Mutating a minibinder against flagellar protein FlgN

The target is flagellar protein FlgN from Planctomycetota, and the binder is a 70-residue minibinder with two helices. All structures here are computer models, and every effect on binding is predicted from them rather than measured.

Target sequence: MEDLLENLSEALDKMTNTYRDILHTAQEKKEHIISGDIDKLESIIYQERNLAERVLLAEEKRRYVLHSINQTLGNSTESIKLNDLIEQIKEPYKSKLKEQYDVLIEVISEVEAINKVNTSLTKYSLEYVNNLIRSICSESLNDSTYQLSGKLKEPELNRMLFDISA

Starting design: MKISKRAKKLLEEIDEFQEEIDKKVEDFVEEALKKNNSPDAQEAADKALRIAGAYGSTYAQSIFVSLLNL

The binder's second helix lies along the target's helices, from target Ile133 past Lys29 to Leu56, and its tail ends with Leu70 against target Leu104 and Ile105. The first helix adds Phe28 against target Ile133 and a salt bridge from Asp15 to target Arg49. Mutations are always in the binder, and each mutant is made from and compared with the best design so far.

From what the model says, Phe28 to Tyr with Ile51 to Val likely diminishes binding. Phe28 rests against target Asn130, Ile133 and Arg134, while Tyr keeps only Ile133. The shorter Val51 gives up target Ile38 and Leu126 and picks up Val129. Either loss of coverage could be responsible, and the starting design stays.

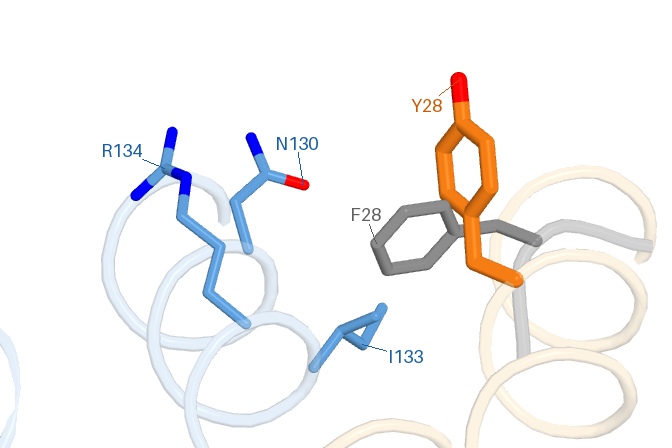
Phe28 to Tyr beside target Asn130, Ile133 and Arg134, with the old side chain gray, the new one orange and target residues blue. The close-ups each come from a single predicted structure, whose polar contacts are dashed; some don't hold up in repeat predictions, and the text doesn't count them.

The likely effect of Asp40 to Glu with Leu68 to Ile is that binding gets stronger. Position 40 only grazes target Ile136 either way. Ile68 keeps target Glu59 and lets go of Tyr19, while binder Leu70 gains target Tyr101. The tail may sit better, though the evidence is thin. Both mutations are carried forward.

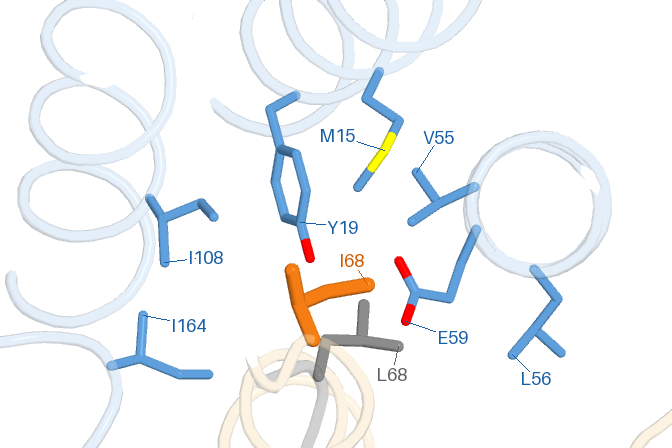
Leu68 to Ile near target Tyr19, Val55 and Glu59.

Carrying Ala7 to Glu, Leu10 to Phe, Phe64 to Ala and Leu67 to Pro, the binder is predicted to attach far less firmly. The model cannot place it reliably. Plausible causes include removing the ring that covers target Ala52, Val55 and Leu56, putting proline in a helix, and bringing an acid near target Glu60. The mutant is dropped.

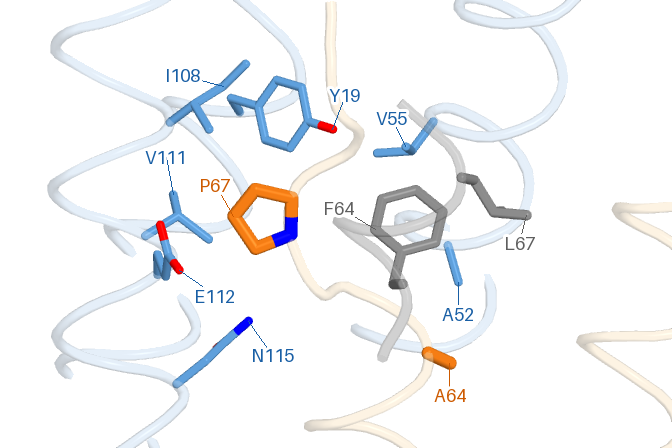
Phe64 to Ala and Leu67 to Pro near target Ala52, Val55 and Ile108.

Looking at Val25 to Leu with Phe28 to Arg today. Predicted call: greatly reduces binding. Leu25 loses the contact Val made with target Leu126. Arg28 hydrogen-bonds to target Asn130 but leaves Ile133, as does binder Ala44. A polar bond seems a poor trade for this hydrophobic cover, and neither mutation is kept.

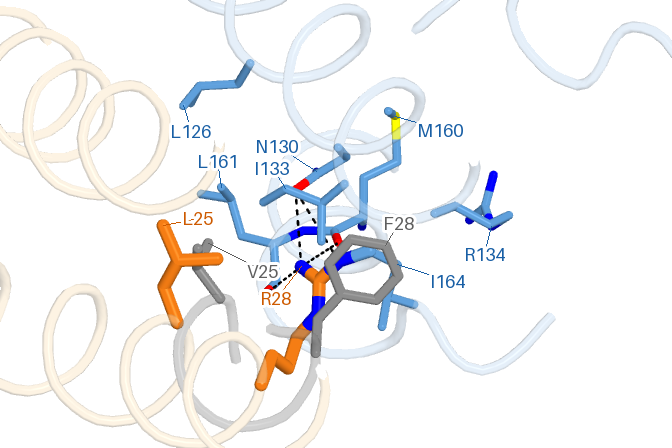
Phe28 to Arg and Val25 to Leu near target Leu126, Asn130 and Ile133.

Ala7 to Leu with Lys24 to Gly likely favors complex formation. The contacts do not explain why: Leu7 has no consistent partner in this model, and Gly24 only brushes target Lys151. Elsewhere, binder Val65 gains target Tyr19. This becomes the best design so far.

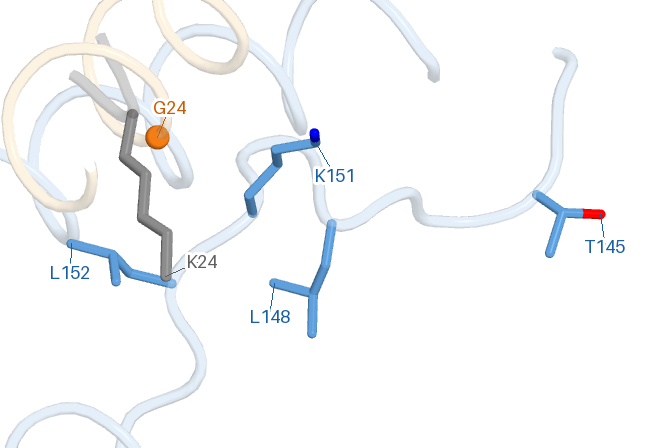
Lys24 to Gly near target Leu148, Lys151 and Leu152.

The Asp22 to Arg and Val65 to Arg substitutions sharply reduce predicted affinity. Position 22 stays clear of the target. Val65 nestles against target Tyr19, Val111 and Glu112, whereas Arg only skims Ile108 and Glu112. A long, charged side chain probably fits this partly hydrophobic spot badly, even with an acid nearby. The pair is discarded.

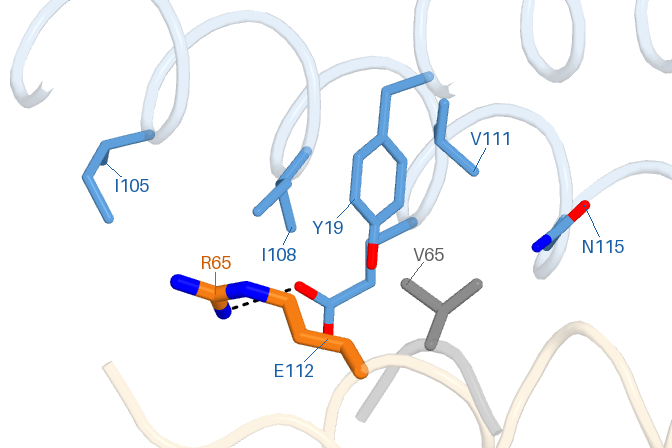
Val65 to Arg near target Tyr19, Val111 and Glu112.

From what the model says, Gly24 to Glu with Asp27 to Lys likely has little effect on binding. Glu24 lies loosely beside target Lys151 and Leu152 without forming a salt bridge, and position 27 has no regular partner before or after. Both seem peripheral, and the best design so far stands.

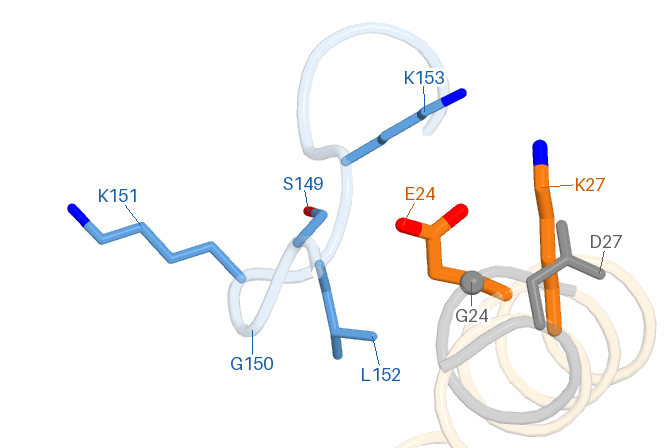
Gly24 to Glu and Asp27 to Lys near target Lys151 and Leu152.

The likely effect of Ile21 to Glu with Thr58 to Ser is that binding gets much weaker. Glu21 abandons the hydrophobic contact Ile made with target Leu152. Ser58 retains the hydrogen bond to target Lys29 but fits less closely against Lys29 and Asn118. The whole binder shifts, pulling its Val65 off target Tyr19 and Val111. The mutant is set aside.

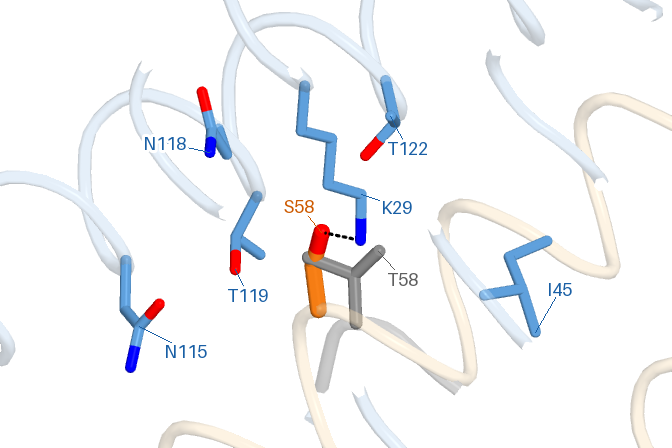
Thr58 to Ser near target Lys29, Asn118 and Thr119.

Carrying Phe28 to Asn and Ser57 to Phe, the binder is expected to attach less firmly. Phe57 reaches target Ile45, Glu48 and Arg49, where Ser only grazed Ile45. The small, polar Asn28, however, gives up target Ile133 and Arg134 and hardly meets Asn130. That loss may outweigh the added contact, or the new ring may itself be unhelpful. Neither is kept.

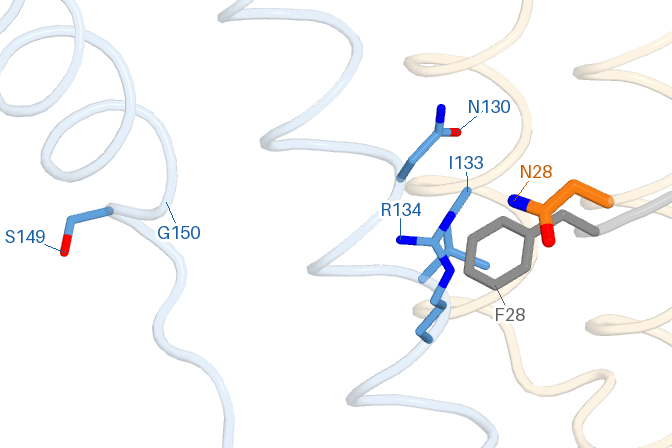
Phe28 to Asn beside target Asn130, Ile133 and Arg134.

Looking at Ile21 to Met, Asn36 to Ile and Ser62 to Thr today. Predicted call: greatly reduces binding. Met21 loses target Leu152, as Glu did. In the binder's loop, Ile36 meets target Cys137 and Ser140 but cannot make Asn's hydrogen bond to the target's Ile136 backbone. Thr62 changes little. Positions 21 and 36 are both suspects, and the mutant is dropped.

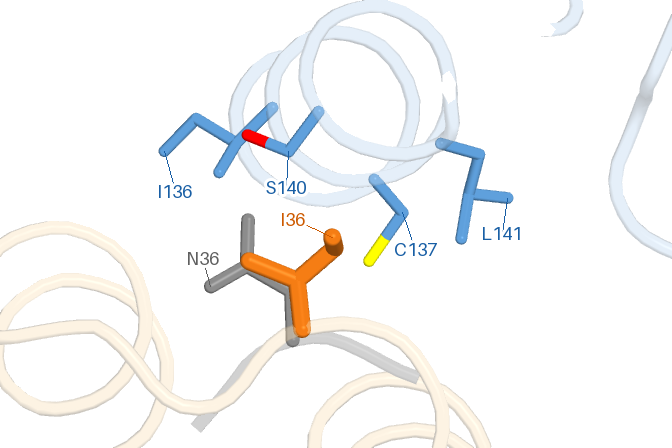
Asn36 to Ile near target Ile136, Cys137 and Ser140.

Ala54 to Glu with Asn69 to Gln likely disfavors complex formation strongly. No dependable bound arrangement emerges. Ala54 sits against target Leu41, where a larger, charged side chain would probably be crowded and poorly solvated. Lengthening Asn69 could also disturb its hydrogen bond to target Lys81. Neither goes forward.

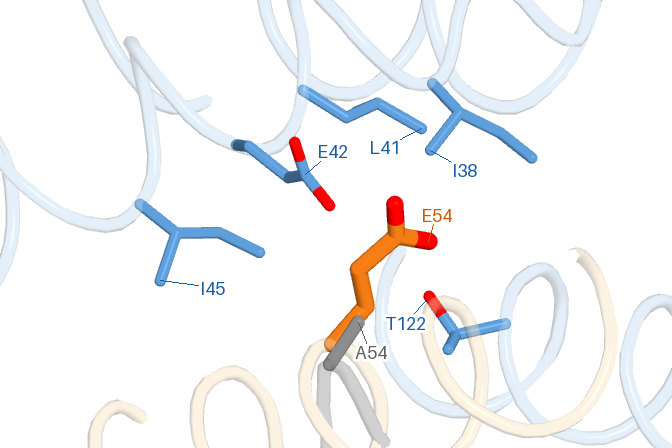
Ala54 to Glu near target Leu41, Glu42 and Ile45.

Together, Ile3 to Leu, Phe17 to Met, Ala44 to Leu and Arg50 to Ile enhance predicted affinity. Ala44 reached only target Ile133, while Leu spreads across Val129, Leu132, Ile133 and Ile136. Ile50 gives up salt bridges to target Asp39 and Glu42 but adds Leu41. Leu3 finds target Leu56 and Leu57, and Met17 has no lasting contact. Broader hydrophobic burial is a reasonable explanation, though no single mutation can take the credit. All are carried forward.

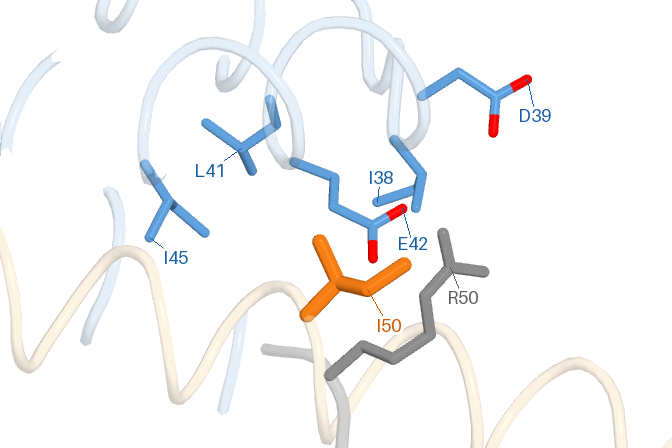
Arg50 to Ile near target Ile38, Asp39, Leu41 and Glu42.

From what the model says, Gly53 to Met with Gln61 to Leu likely leaves binding about the same. Leu61 settles against target Ile22, Glu48, Val111 and Asn115, closer than Gln, while Met53 remains marginal at target Ile45. Losses elsewhere, including binder Ile51 against target Ile38, may cancel the gain. The pair is not adopted.

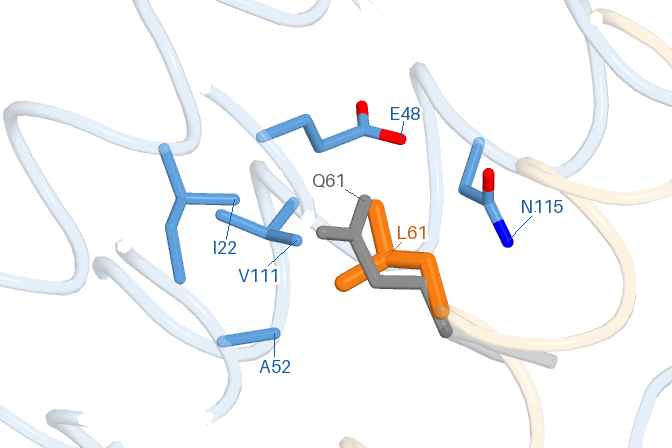
Gln61 to Leu near target Ile22, Glu48, Val111 and Asn115.

The likely effect of Gly24 to Glu with Asn69 to Asp is that binding gets neither stronger nor weaker. Glu24 meets target Tyr146, and Asp69 forms a salt bridge with target Lys81 and a backbone hydrogen bond to Arg62. Contacts with target Met160 and Ile164 disappear, perhaps offsetting these gains. The best design so far is unchanged.

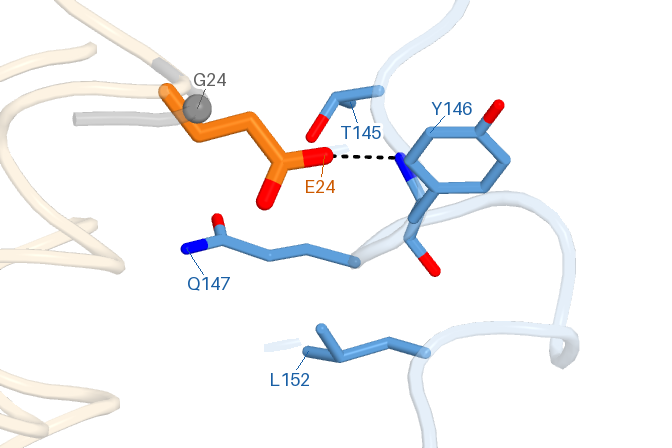
Gly24 to Glu near target Tyr146 and Leu152.

Carrying Ser57 to Met and Tyr59 to Asp, the binder is predicted to attach less firmly. Met57 lies against target Glu48 and Arg49 but forfeits Ser's hydrogen bond to Glu48. Asp59 loses the ring's contact with target Ile164. Each puts a less complementary group by the old partner, so either could matter. Both are dropped.

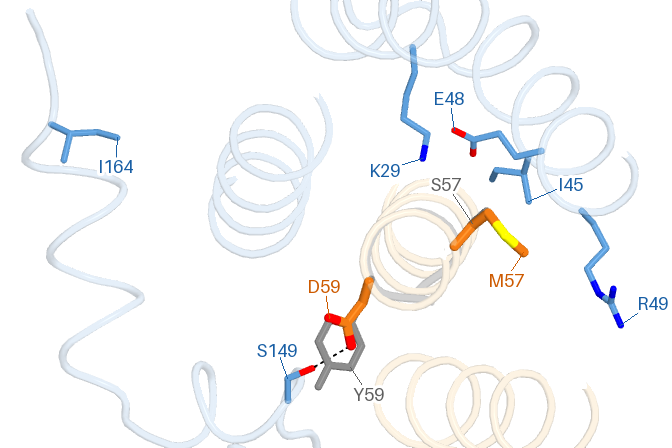
Ser57 to Met and Tyr59 to Asp near target Glu48, Arg49 and Ile164.

Looking at Asp46 to Arg, Thr58 to Ser and Ser62 to Lys today. Predicted call: enhances binding. Arg46 forms a salt bridge with target Asp39, unpaired since binder Arg50 was replaced. Ser58 keeps its bond to target Lys29 and adds a backbone hydrogen bond to Asn115, while Lys62 only brushes that residue. Ser58 is tolerated here, hinting that Glu21 drove the earlier setback. All three are carried forward.

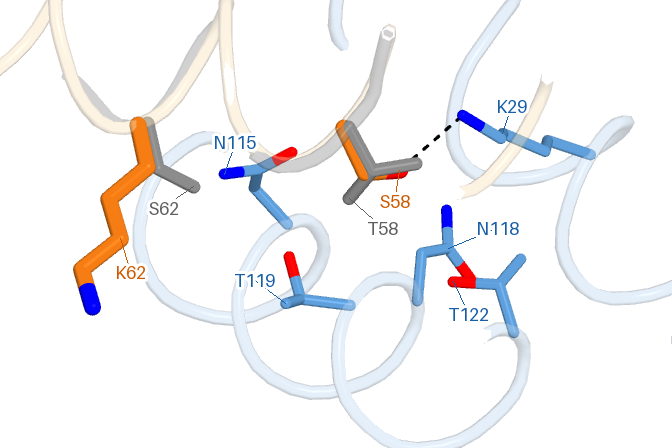
Thr58 to Ser and Ser62 to Lys near target Lys29, Asn115 and Thr119.

Combining Ile14 to Lys, Phe28 to Met, Leu44 to Phe and Ile51 to Met likely disfavors complex formation strongly. Met28 loses target Ile133, Phe44 loses target Val129, and Met51 trades target Ile38 for Leu41. Lys14 stays off the target, but the salt bridge from binder Asp15 to target Arg49 breaks. The interface swaps are all hydrophobic, which suggests that shape matters too. None is kept.

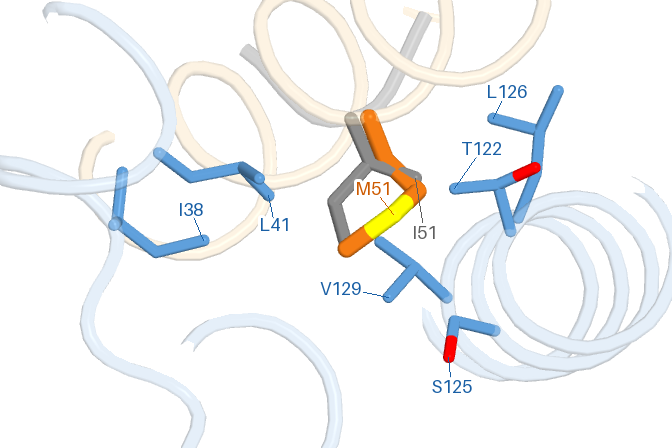
Ile51 to Met near target Ile38, Leu41, Ser125 and Leu126.

The Glu20 to Lys, Gly24 to Leu and Leu44 to Val substitutions reduce predicted affinity. Leu24 takes over the contact with target Met160 that position 20 loses. Val44 keeps target Leu132, Ile133 and Ile136 but misses Val129, as Phe did. Leu may simply fit this patch best, and it stays, along with Glu20 and Gly24.

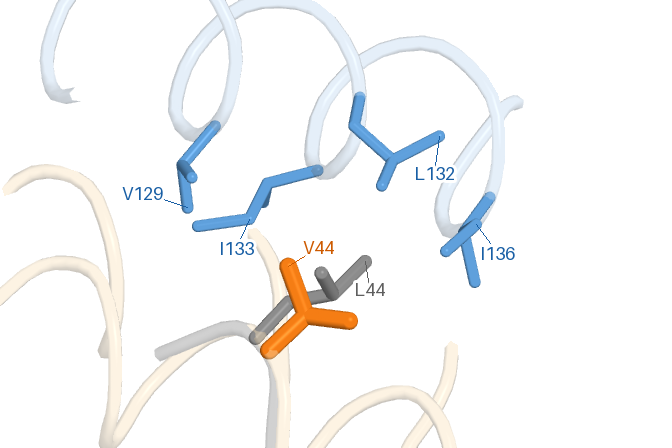
Leu44 to Val near target Val129, Leu132, Ile133 and Ile136.

From what the model says, Lys47 to Ile with Phe64 to Ile likely has little effect on binding. Ile47 keeps target Ile38 and adds Val129. Ile64 still covers target Ala52 and Leu56 but loses Val55. The gain and loss may balance, and the ring at 64 appears dispensable in this pairing. The mutant is not adopted.

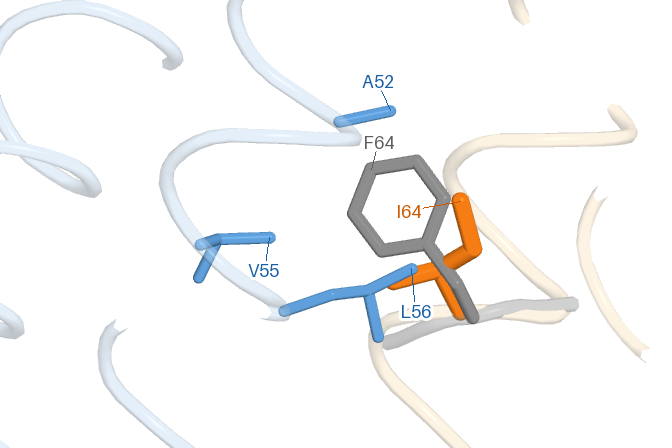
Phe64 to Ile near target Ala52, Val55 and Leu56.

The best design overall is the one that adds Arg46, Ser58 and Lys62 to the earlier Leu3, Leu7, Met17, Gly24, Glu40, Leu44, Ile50 and Ile68. Its interface is modelled confidently, and its predicted binding is far better than the starting design's.

Final design: MKLSKRLKKLLEEIDEMQEEIDKGVEDFVEEALKKNNSPEAQELARKALIIAGAYGSSYAQKIFVSLINL

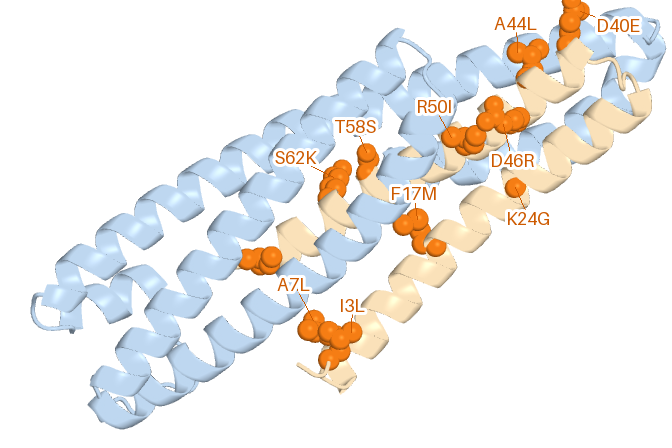
The final complex, with the target pale blue, the binder pale orange and side chains that differ from the start as orange spheres.

The predictions favor a long, closely fitted hydrophobic face, although every mutant combines mutations, so single-position preferences are inferences. At one end, binder Phe28 and Leu44 cover the patch around target Ile133. In the middle, binder Ile50, Ile51 and a small Ala54 fit the surface running from target Ile38 and Leu41 to Leu126. At the other end, the binder needs a sizeable hydrophobe at 64 over target Leu56 and a compact Val65, while Leu70 holds the tail against target Leu104 and Ile105.

Polar groups are favored where they have a matching partner: binder Arg46 with target Asp39, Asp15 with target Arg49, Ser57 with target Glu48, and Ser or Thr at 58 with target Lys29. The predictions argue against charges at binder positions 54 and 65, proline at 67, bulky replacements for Ser57, and replacing Phe28 or Ile21. Added contacts at the edge, such as those of binder Glu24, bring no clear predicted gain.